The target is 4-carboxymuconolactone decarboxylase from Actinomycetota, and the sequence used here may be a single domain of the protein. The binding site spans several helices, their adjoining loops and the acidic tail of the chain. The binder is a 115-residue nanobody, numbered sequentially along its chain rather than by an antibody scheme. Every structure and every effect on binding described here comes from computation, not from experiment.

Target sequence: MIAGRDDQATTLDGHLRPLAAAIPEARLAVVSGAAHLAPLERPAEVSALLAELLDGPDPAAPGRPTVPNPDPEPPMSQPPLDEDGLRVRREVLGDAHVDRALADSTPFSAPFQQFVTRTAWGDVWSRPGLDRRARSVATLAALVSLRAEHELPMHVRAAIRHGLTPEEIAETLLHTALYAGLPAANRAFAIAQETLREDGLLE

Starting nanobody: QVQLVESGGALVQPGGSLRLSCAASGFDFSKGVHRWYRQAPGKEREWVAGMFRSDDEISYEDSVKGRFTISRDDARNTVYLQMNSLKPEDTAVYYCNVLRYGEYWGQGTQVTVSS

Modelled complex:
């Protein structure tokens, strides 16, 4: 944590010291001559303190694996997948789907799987501000608009898993047609219908 | 006409086990999607587990994975939720949900986990 000694908006002893003490491994630094907005007033000093903090005991430093190798361990061929992202991916797409995707991973595709697992699943799908049902509606609309047809079946199933009905999926596609165009929507209806029939949800 | 009847809800101590049943009448469970939801007091209903009957794909909400198991008995048109290692946070009304040519809900069964 970094504070300006002359900062009128936040007192050092009243607020920042108790906060720093409550956070394990936090460091408190006082930048002399700053009244408020220390990064704007003393950028070189703040940058130096941030560089020192980034070199500390934090194993999550940019460009580094999160799992160091302190003693003899088997060689790692790839970084492990993000645990929170993988958990969310399984909740949304189903364990069997994810097991197949992981079993099909290759050294060529593994960096993309790591990226998708961390970003899509760990950073976005995991957020509480929009529920999984609404995220599925948005995802279906986007995939239709992009003509990402190979992705539609799994997201139709994901939508069903988390509470949409076939009627609500049809309403989503119909609404999307207004903005994505009739050819894209016609294809999406065909794919969704086939997926839903395979699962016994339509005759 | 389709009816779903849940049973098996009870009061249990933390760490205990229960098995919930969802018996269906009015159609065969050979296809469709079976889901379990729960609703705690003052909270919205939340998805707990699901099974696609066509290929037996099963998924669980993370907080119950490893503790709850969804299964079925096709001869009895019944789906189960085996609940192990129960926690006070699992206290809720549990609802059976079936999707096949329509969406159907059971009446709910109360599960209370308290010492």
């Amino acid at each position: 944590m970094i504070a300006g000694r002359d900062d009128q908006a936040t007192t050092l002893d009243g607020h920042l010291r108790p906060l720093a003490a409550a956070i394990p491994e936090a460091r408190l630094a006082v930048v002399s001559g700053a009244a408020h907005l220390a990064p704007l007033e003393r950028p070189a000093e703040v940058s130096a303190l941030l560089a020192e903090l980034l070199d500390g005991p934090d194993p999550a430093a940019p460009g580094r694996p999160t799992v160091p190798n302190p003693d003899p361990e088997p060689p790692m061929s790839q970084p492990p997948l993000d645990e929170d992202g993988l958990r969310v991916r399984r909740e949304v797409l189903g364990d069997a789907h994810v097991d197949r995707a992981l079993a099909d991973s290759t050294p060529f595709s593994a960096p993309f799987q790591q990226f998708v697992t961390r970003t899509a699943w760990g950073d976005v799908w995991s957020r509480p501000g929009l529920d999984r049902r609404a995220r599925s509606v948005a995802t279906l609309a986007a995939l239709v608009s992009l003509r990402a047809e190979h992705e539609l079946p799994m997201h139709v199933r994901a939508a069903i898993r988390h509470g949409l009905t076939p009627e609500e999926i049809a309403e989503t596609l119909l609404h999307t047609a207004l903005y994505a165009g009739l050819p894209a929507a016609n294809r999406a209806f065909a794919i969704a219908q086939e997926t839903l029939r395979e699962d016994g949800l339509l005759e | 006409q389709v009816q779903l009847v849940e049973s098996g809800g009870a009061l249990v101590q933390p760490g205990g086990s229960l098995r919930l049943s969802c018996a269906a009448s009015g159609f065969d469970f050979s296809k469709g999607v079976h889901r379990w939801y729960r609703q705690a007091p003052g909270k919205e209903r939340e998805w707990v587990a699901g099974m696609f009957r066509s290929d037996d794909e099963i998924s669980y909400e993370d907080s119950v994975k490893g503790r709850f198991t969804i299964s079925r008995d096709d001869a009895r048109n019944t789906v189960y939720l085996q609940m192990n290692s129960l926690k006070p946070e699992d206290t809720a009304v549990y609802y059976c949900n079936v999707l096949r040519y329509g969406e159907y809900w059971g009446q709910g069964t109360q599960v209370t986990v308290s010492s």

In the starting model, the nanobody's CDR1 and CDR3 lie against target Ile160 and the tail from Asp199 to Glu203. CDR2 faces target Arg157, Arg161 and Asp199, while framework residues reach the region around target Glu91 and Asp95. Each mutant is built on the working design, the best so far, and compared with it. All substitutions are in the binder.

Once glycine 32 is changed to aspartate, the predicted interaction with the target weakens sharply. This CDR1 glycine makes a backbone-to-backbone hydrogen bond with target Asp199, whereas the mutant cannot be placed on the target with confidence. A side chain may crowd this close approach, and a negative one could also be repelled by Asp199. Glycine stays.

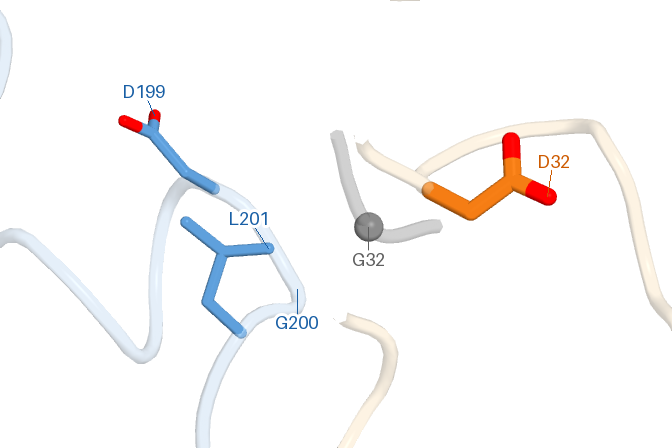
Glycine 32 to aspartate near target Asp199, Gly200 and Leu201, with the old side chain gray, the new one orange and target residues blue in these close-ups. Throughout, dashed lines are the polar contacts of just the one model drawn; the description keeps to bonds found in a majority of the models.

With tyrosine 101 changed to lysine, the predicted affinity rises. The CDR3 tyrosine rests against target Leu201, Leu202 and Glu203. Lysine still lies against Glu203, and its backbone now hydrogen-bonds to those of target Gly200 and Leu201. Binder Gly102 also gains a backbone bond to Leu201. This pairing with the tail appears to outweigh the packing lost at binder Val33 and Trp47, and a positive charge plausibly suits the acidic surroundings. Lys101 enters the working design.

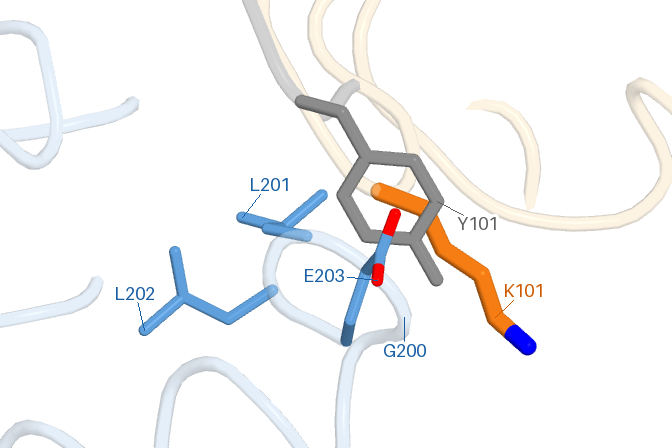
Tyrosine 101 to lysine beside target Gly200, Leu201, Leu202 and Glu203.

If the binder acquires both glycine 32 to arginine and arginine 100 to phenylalanine, the complex is expected to be less stable. Gly32 by now only grazes target Asp199 and Leu201, and arginine there finds no lasting partner. In CDR3, Arg100 hydrogen-bonds to the backbone of target Gly200, which the phenylalanine ring merely brushes. Binder Lys101 also loses its backbone bond to target Leu201. A looser hold on the tail is a likely cause, but the cost cannot be divided between the substitutions. Neither is kept.

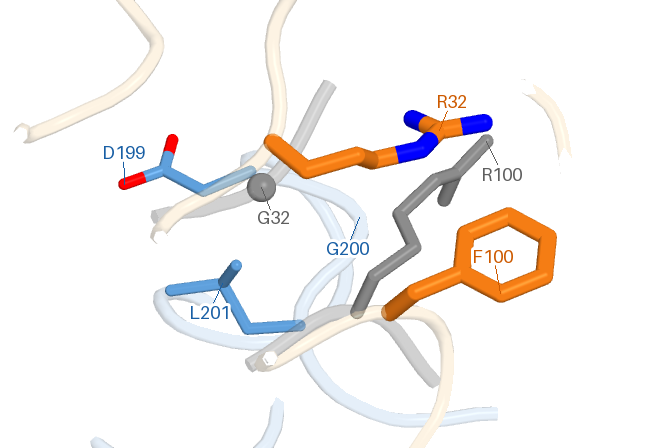
Glycine 32 to arginine and arginine 100 to phenylalanine, with target Asp199, Gly200 and Leu201.

The binder is next modified by lysine 101 to threonine, and its computed affinity falls. Threonine sits against target Leu202 and Glu203 but makes neither of lysine's backbone bonds. The whole nanobody shifts: binder Arg35, Tyr37 and Trp47 lose contacts with target Gly163 and Leu164, while some contacts of the starting model return. The short, branched side chain seems a poor support for pairing with the tail, and lysine is retained.

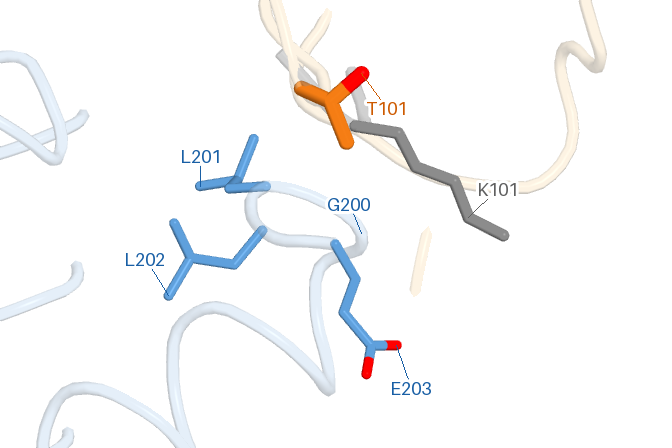
Lysine 101 to threonine alongside target Gly200 through Glu203.

For glycine 102 to leucine, modelled binding deteriorates relative to the working design. The glycine's backbone bond to target Leu201 disappears, as does the one from neighbouring Lys101, and leucine makes no persistent contact in return. This part of CDR3 may need glycine's small size or conformational freedom to lie along the tail. The substitution is dropped.

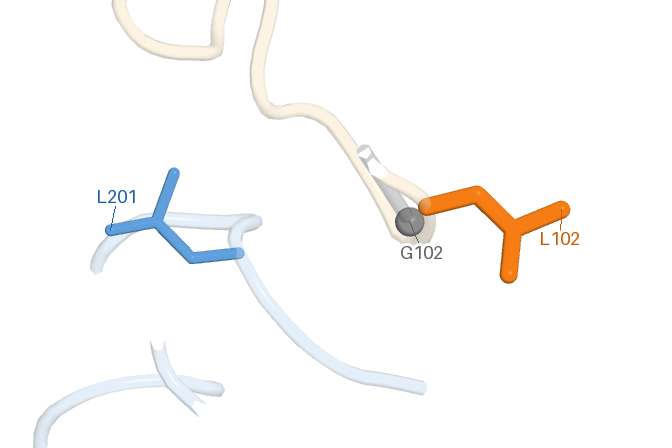
Glycine 102 to leucine next to target Leu201.

Phenylalanine 52 to asparagine counts as a gain for predicted binding. The CDR2 ring packs against target Ile160 and Arg161, while the smaller, polar asparagine only skims Arg161. No new interaction appears, so the contacts do not explain the improvement. Asn52 is carried forward.

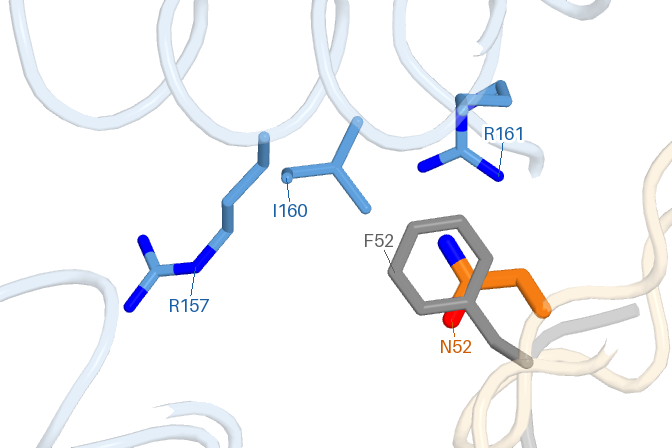
Phenylalanine 52 to asparagine facing target Arg157, Ile160 and Arg161.

Once valine 33 to aspartate and arginine 53 to valine are introduced together, the predicted interaction remains about as strong as before. In CDR1, aspartate rests on target Leu201 just as valine does. In CDR2, Arg53 lies against target Asp199 and hydrogen-bonds to its backbone, whereas valine has no stable contact. Binder Glu57 also loses its salt bridge to target Arg161. The contacts do not show why these losses cost so little. The working design is unchanged.

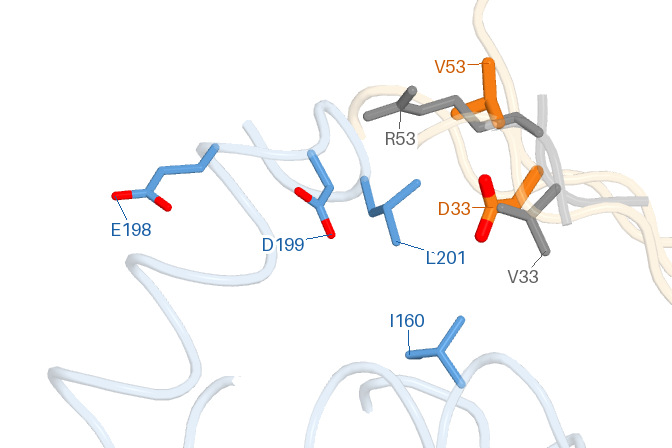
Valine 33 to aspartate and arginine 53 to valine, with target Ile160, Glu198, Asp199 and Leu201.

With glycine 102 changed to arginine, the expected affinity falls. Arginine forms a salt bridge with target Glu203, but the backbone bond to target Leu201 is gone, and binder Arg53 no longer packs against target Asp199. Leucine and arginine both break the same backbone bond, which suggests that it is worth more here than an exposed charge pair. Gly102 remains.

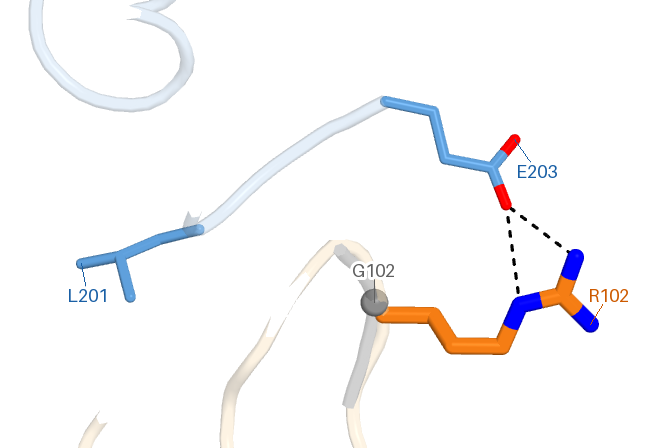
Glycine 102 to arginine near target Leu201 and Glu203.

If the binder acquires glutamate 103 to threonine, the complex is predicted to be more stable. The CDR3 glutamate only leans on target Thr165, while threonine hydrogen-bonds to target Glu167. Replacing a negative charge with a hydroxyl that can donate to a carboxylate probably suits this acidic patch. Thr103 joins the working design.

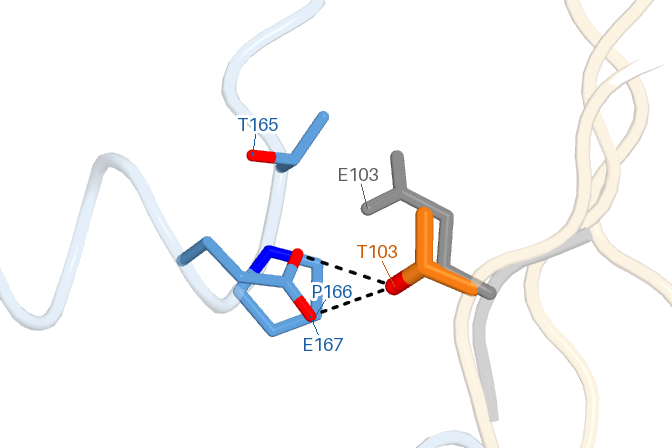
Glutamate 103 to threonine beside target Thr165, Pro166 and Glu167.

Another mutant carries arginine 53 to tyrosine, and its modelled affinity falls. In the current working design, Arg53 forms a salt bridge with target Asp199 as well as packing against it and bonding to its backbone. Tyrosine preserves everything but the salt bridge, and binder Val33 gains contact with target Ile160. The lost charge may contribute, but valine, paired with Asp33, was tolerated earlier, so the bulky ring could also be responsible. Tyrosine is not adopted.

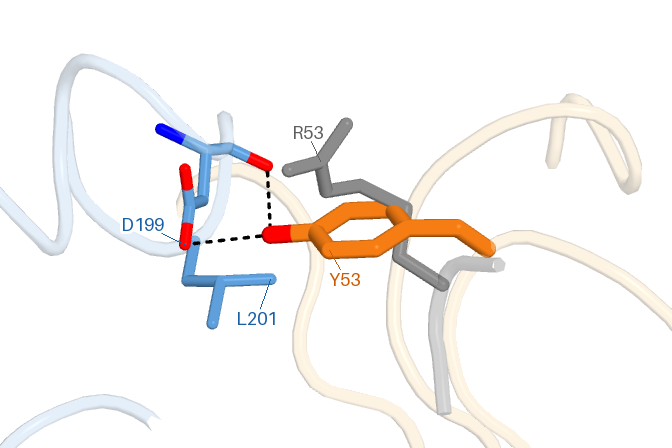
Arginine 53 to tyrosine with target Asp199 and Leu201.

For lysine 101 to threonine, now in a design containing Asn52 and Thr103, predicted binding deteriorates severely. Lysine here makes a backbone bond to target Gly200, and the mutant has no reliable binding position. The result agrees with the earlier threonine mutant and again suggests that this residue helps align CDR3 with the tail. Lysine is kept.

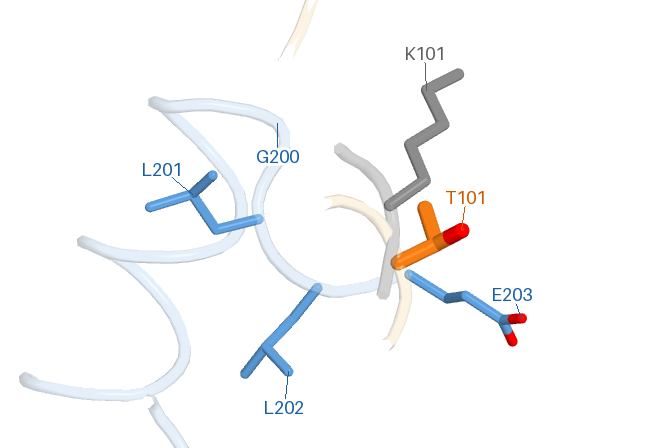
Lysine 101 to threonine with target Gly200, Leu201, Leu202 and Glu203.

Arginine 35 to valine counts as a large loss for predicted binding. This CDR1 arginine lies against target Gly163 and hydrogen-bonds to the backbones of target Ile160 and Leu164, where a helix ends and turns into a loop. Such sites expose carbonyl oxygens that suit a long, positively charged donor. Valine has neither the reach nor the donor groups, which may be why no confident complex emerges. Arg35 stays.

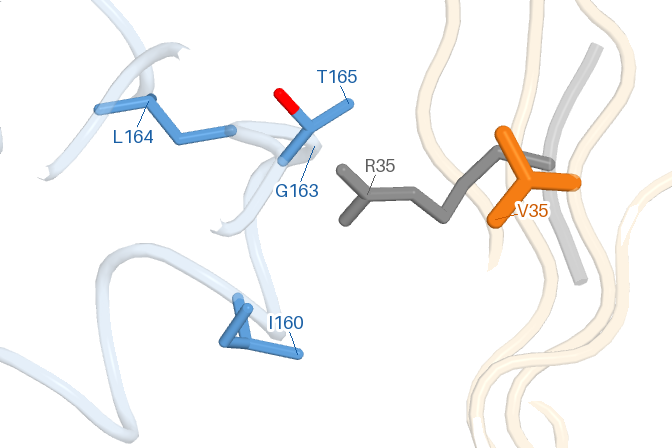
Arginine 35 to valine near target Ile160, Gly163, Leu164 and Thr165.

Once arginine 100 is changed to glycine, the computed interaction weakens greatly. The hydrogen bond to the backbone of target Gly200 gives way to glancing contact with the tail. The effect spreads along CDR3: Leu99 comes off target Leu201, and Lys101 and Gly102 lose their backbone bonds to target Gly200 and Leu201. An extra bond from binder Arg35 to target Gly163 does not compensate. Arg100 appears to hold the loop in place for its neighbours, and it is retained.

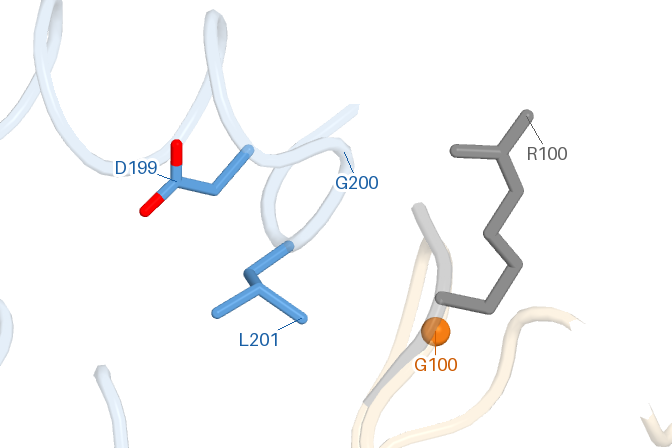
Arginine 100 to glycine beside target Asp199, Gly200 and Leu201.

With lysine 101 changed to methionine, the predicted affinity falls. Methionine keeps the backbone bond to target Gly200 and adds packing against Gly200, Leu202 and Glu203, so lost contacts are not the explanation. It resembles lysine in shape but is uncharged, as are tyrosine and threonine. This suggests that positive charge near the acidic tail matters even without a defined salt bridge. Lys101 remains.

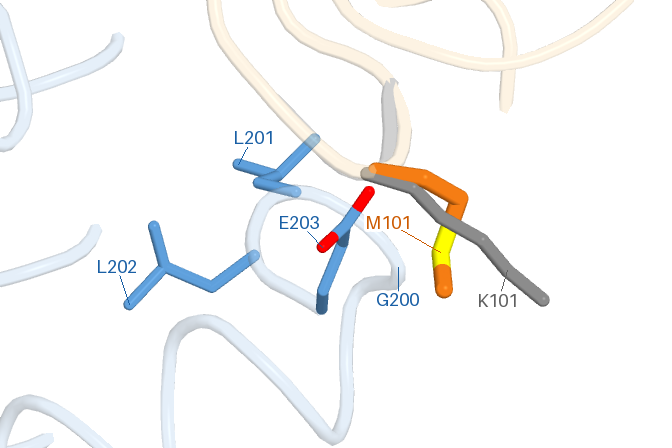
Lysine 101 to methionine along target Gly200 through Glu203.

If the binder acquires valine 33 to aspartate and arginine 53 to valine, this time with Thr103 present, the complex is expected to be more stable. Asp33 only grazes target Ile160 and Leu201, and Val53 gives up arginine's hydrogen bond and salt bridge to target Asp199. The gains lie elsewhere. Binder Asp55 forms a salt bridge with target Arg161, binder Glu57 settles against target Asp95, and binder Arg35 trades its backbone partner Ile160 for Gly163. These rearrangements may account for the improvement, though neither substitution can be credited alone. The same pair was neutral before Thr103, so its value seems to depend on context. Both are kept.

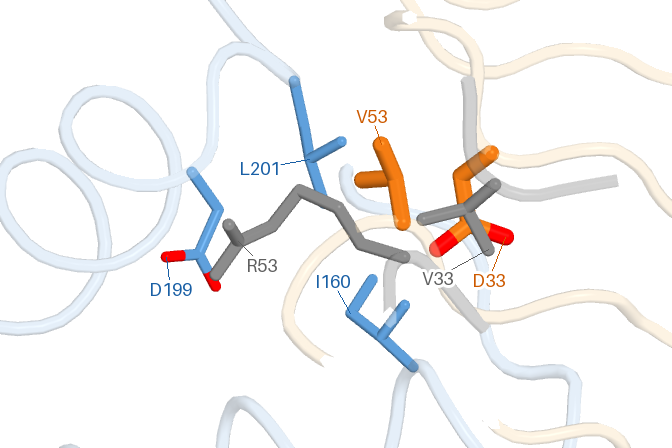
Valine 33 to aspartate and arginine 53 to valine, with target Ile160, Asp199 and Leu201.

This mutant is the best design overall, with a confidently modelled interface and far better predicted binding than the starting nanobody. It differs from the start by Asp33, Asn52, Val53, Lys101 and Thr103.

Final nanobody: QVQLVESGGALVQPGGSLRLSCAASGFDFSKGDHRWYRQAPGKEREWVAGMNVSDDEISYEDSVKGRFTISRDDARNTVYLQMNSLKPEDTAVYYCNVLRKGTYWGQGTQVTVSS

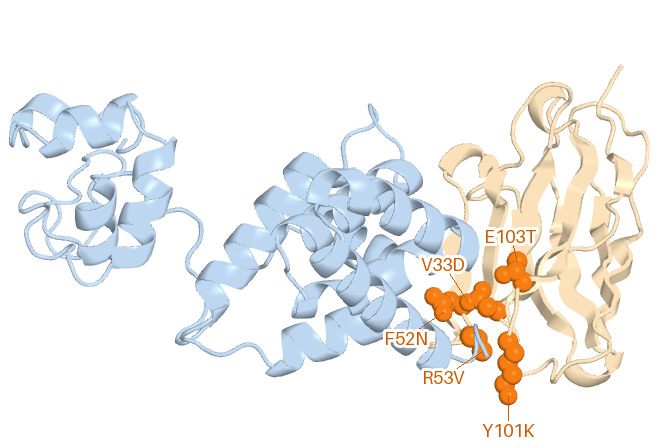
The whole final complex, with the target pale blue, the binder pale orange and the side chains that differ from the start shown as orange spheres.

The predictions favor a binder that hydrogen-bonds to the target's exposed backbone in two places. At the turn formed by target Gly163 and Leu164, they favor a long donor, binder Arg35, accompanied by the aromatic framework residues Tyr37 and Trp47. Along target Gly200 and Leu201, they favor arginine at binder position 100, positively charged lysine at 101 and glycine at 102. Beside these, hydrophobic binder Leu99 covers target Ile160, Pro166 and Leu201, and a small hydroxyl side chain at binder position 103 suits target Glu167. In the final model, acidic binder Asp55 and Glu57 pair with target Arg161, and binder Lys65 with target Glu91, although those positions are untested.

The predictions argue against shortening binder Arg35 or Arg100, uncharged residues at 101, large side chains at 102, aspartate at 32, glutamate at 103 and aromatic rings at 52 or 53. Extra packing or a new salt bridge is not expected to help when it costs backbone pairing with the target's tail.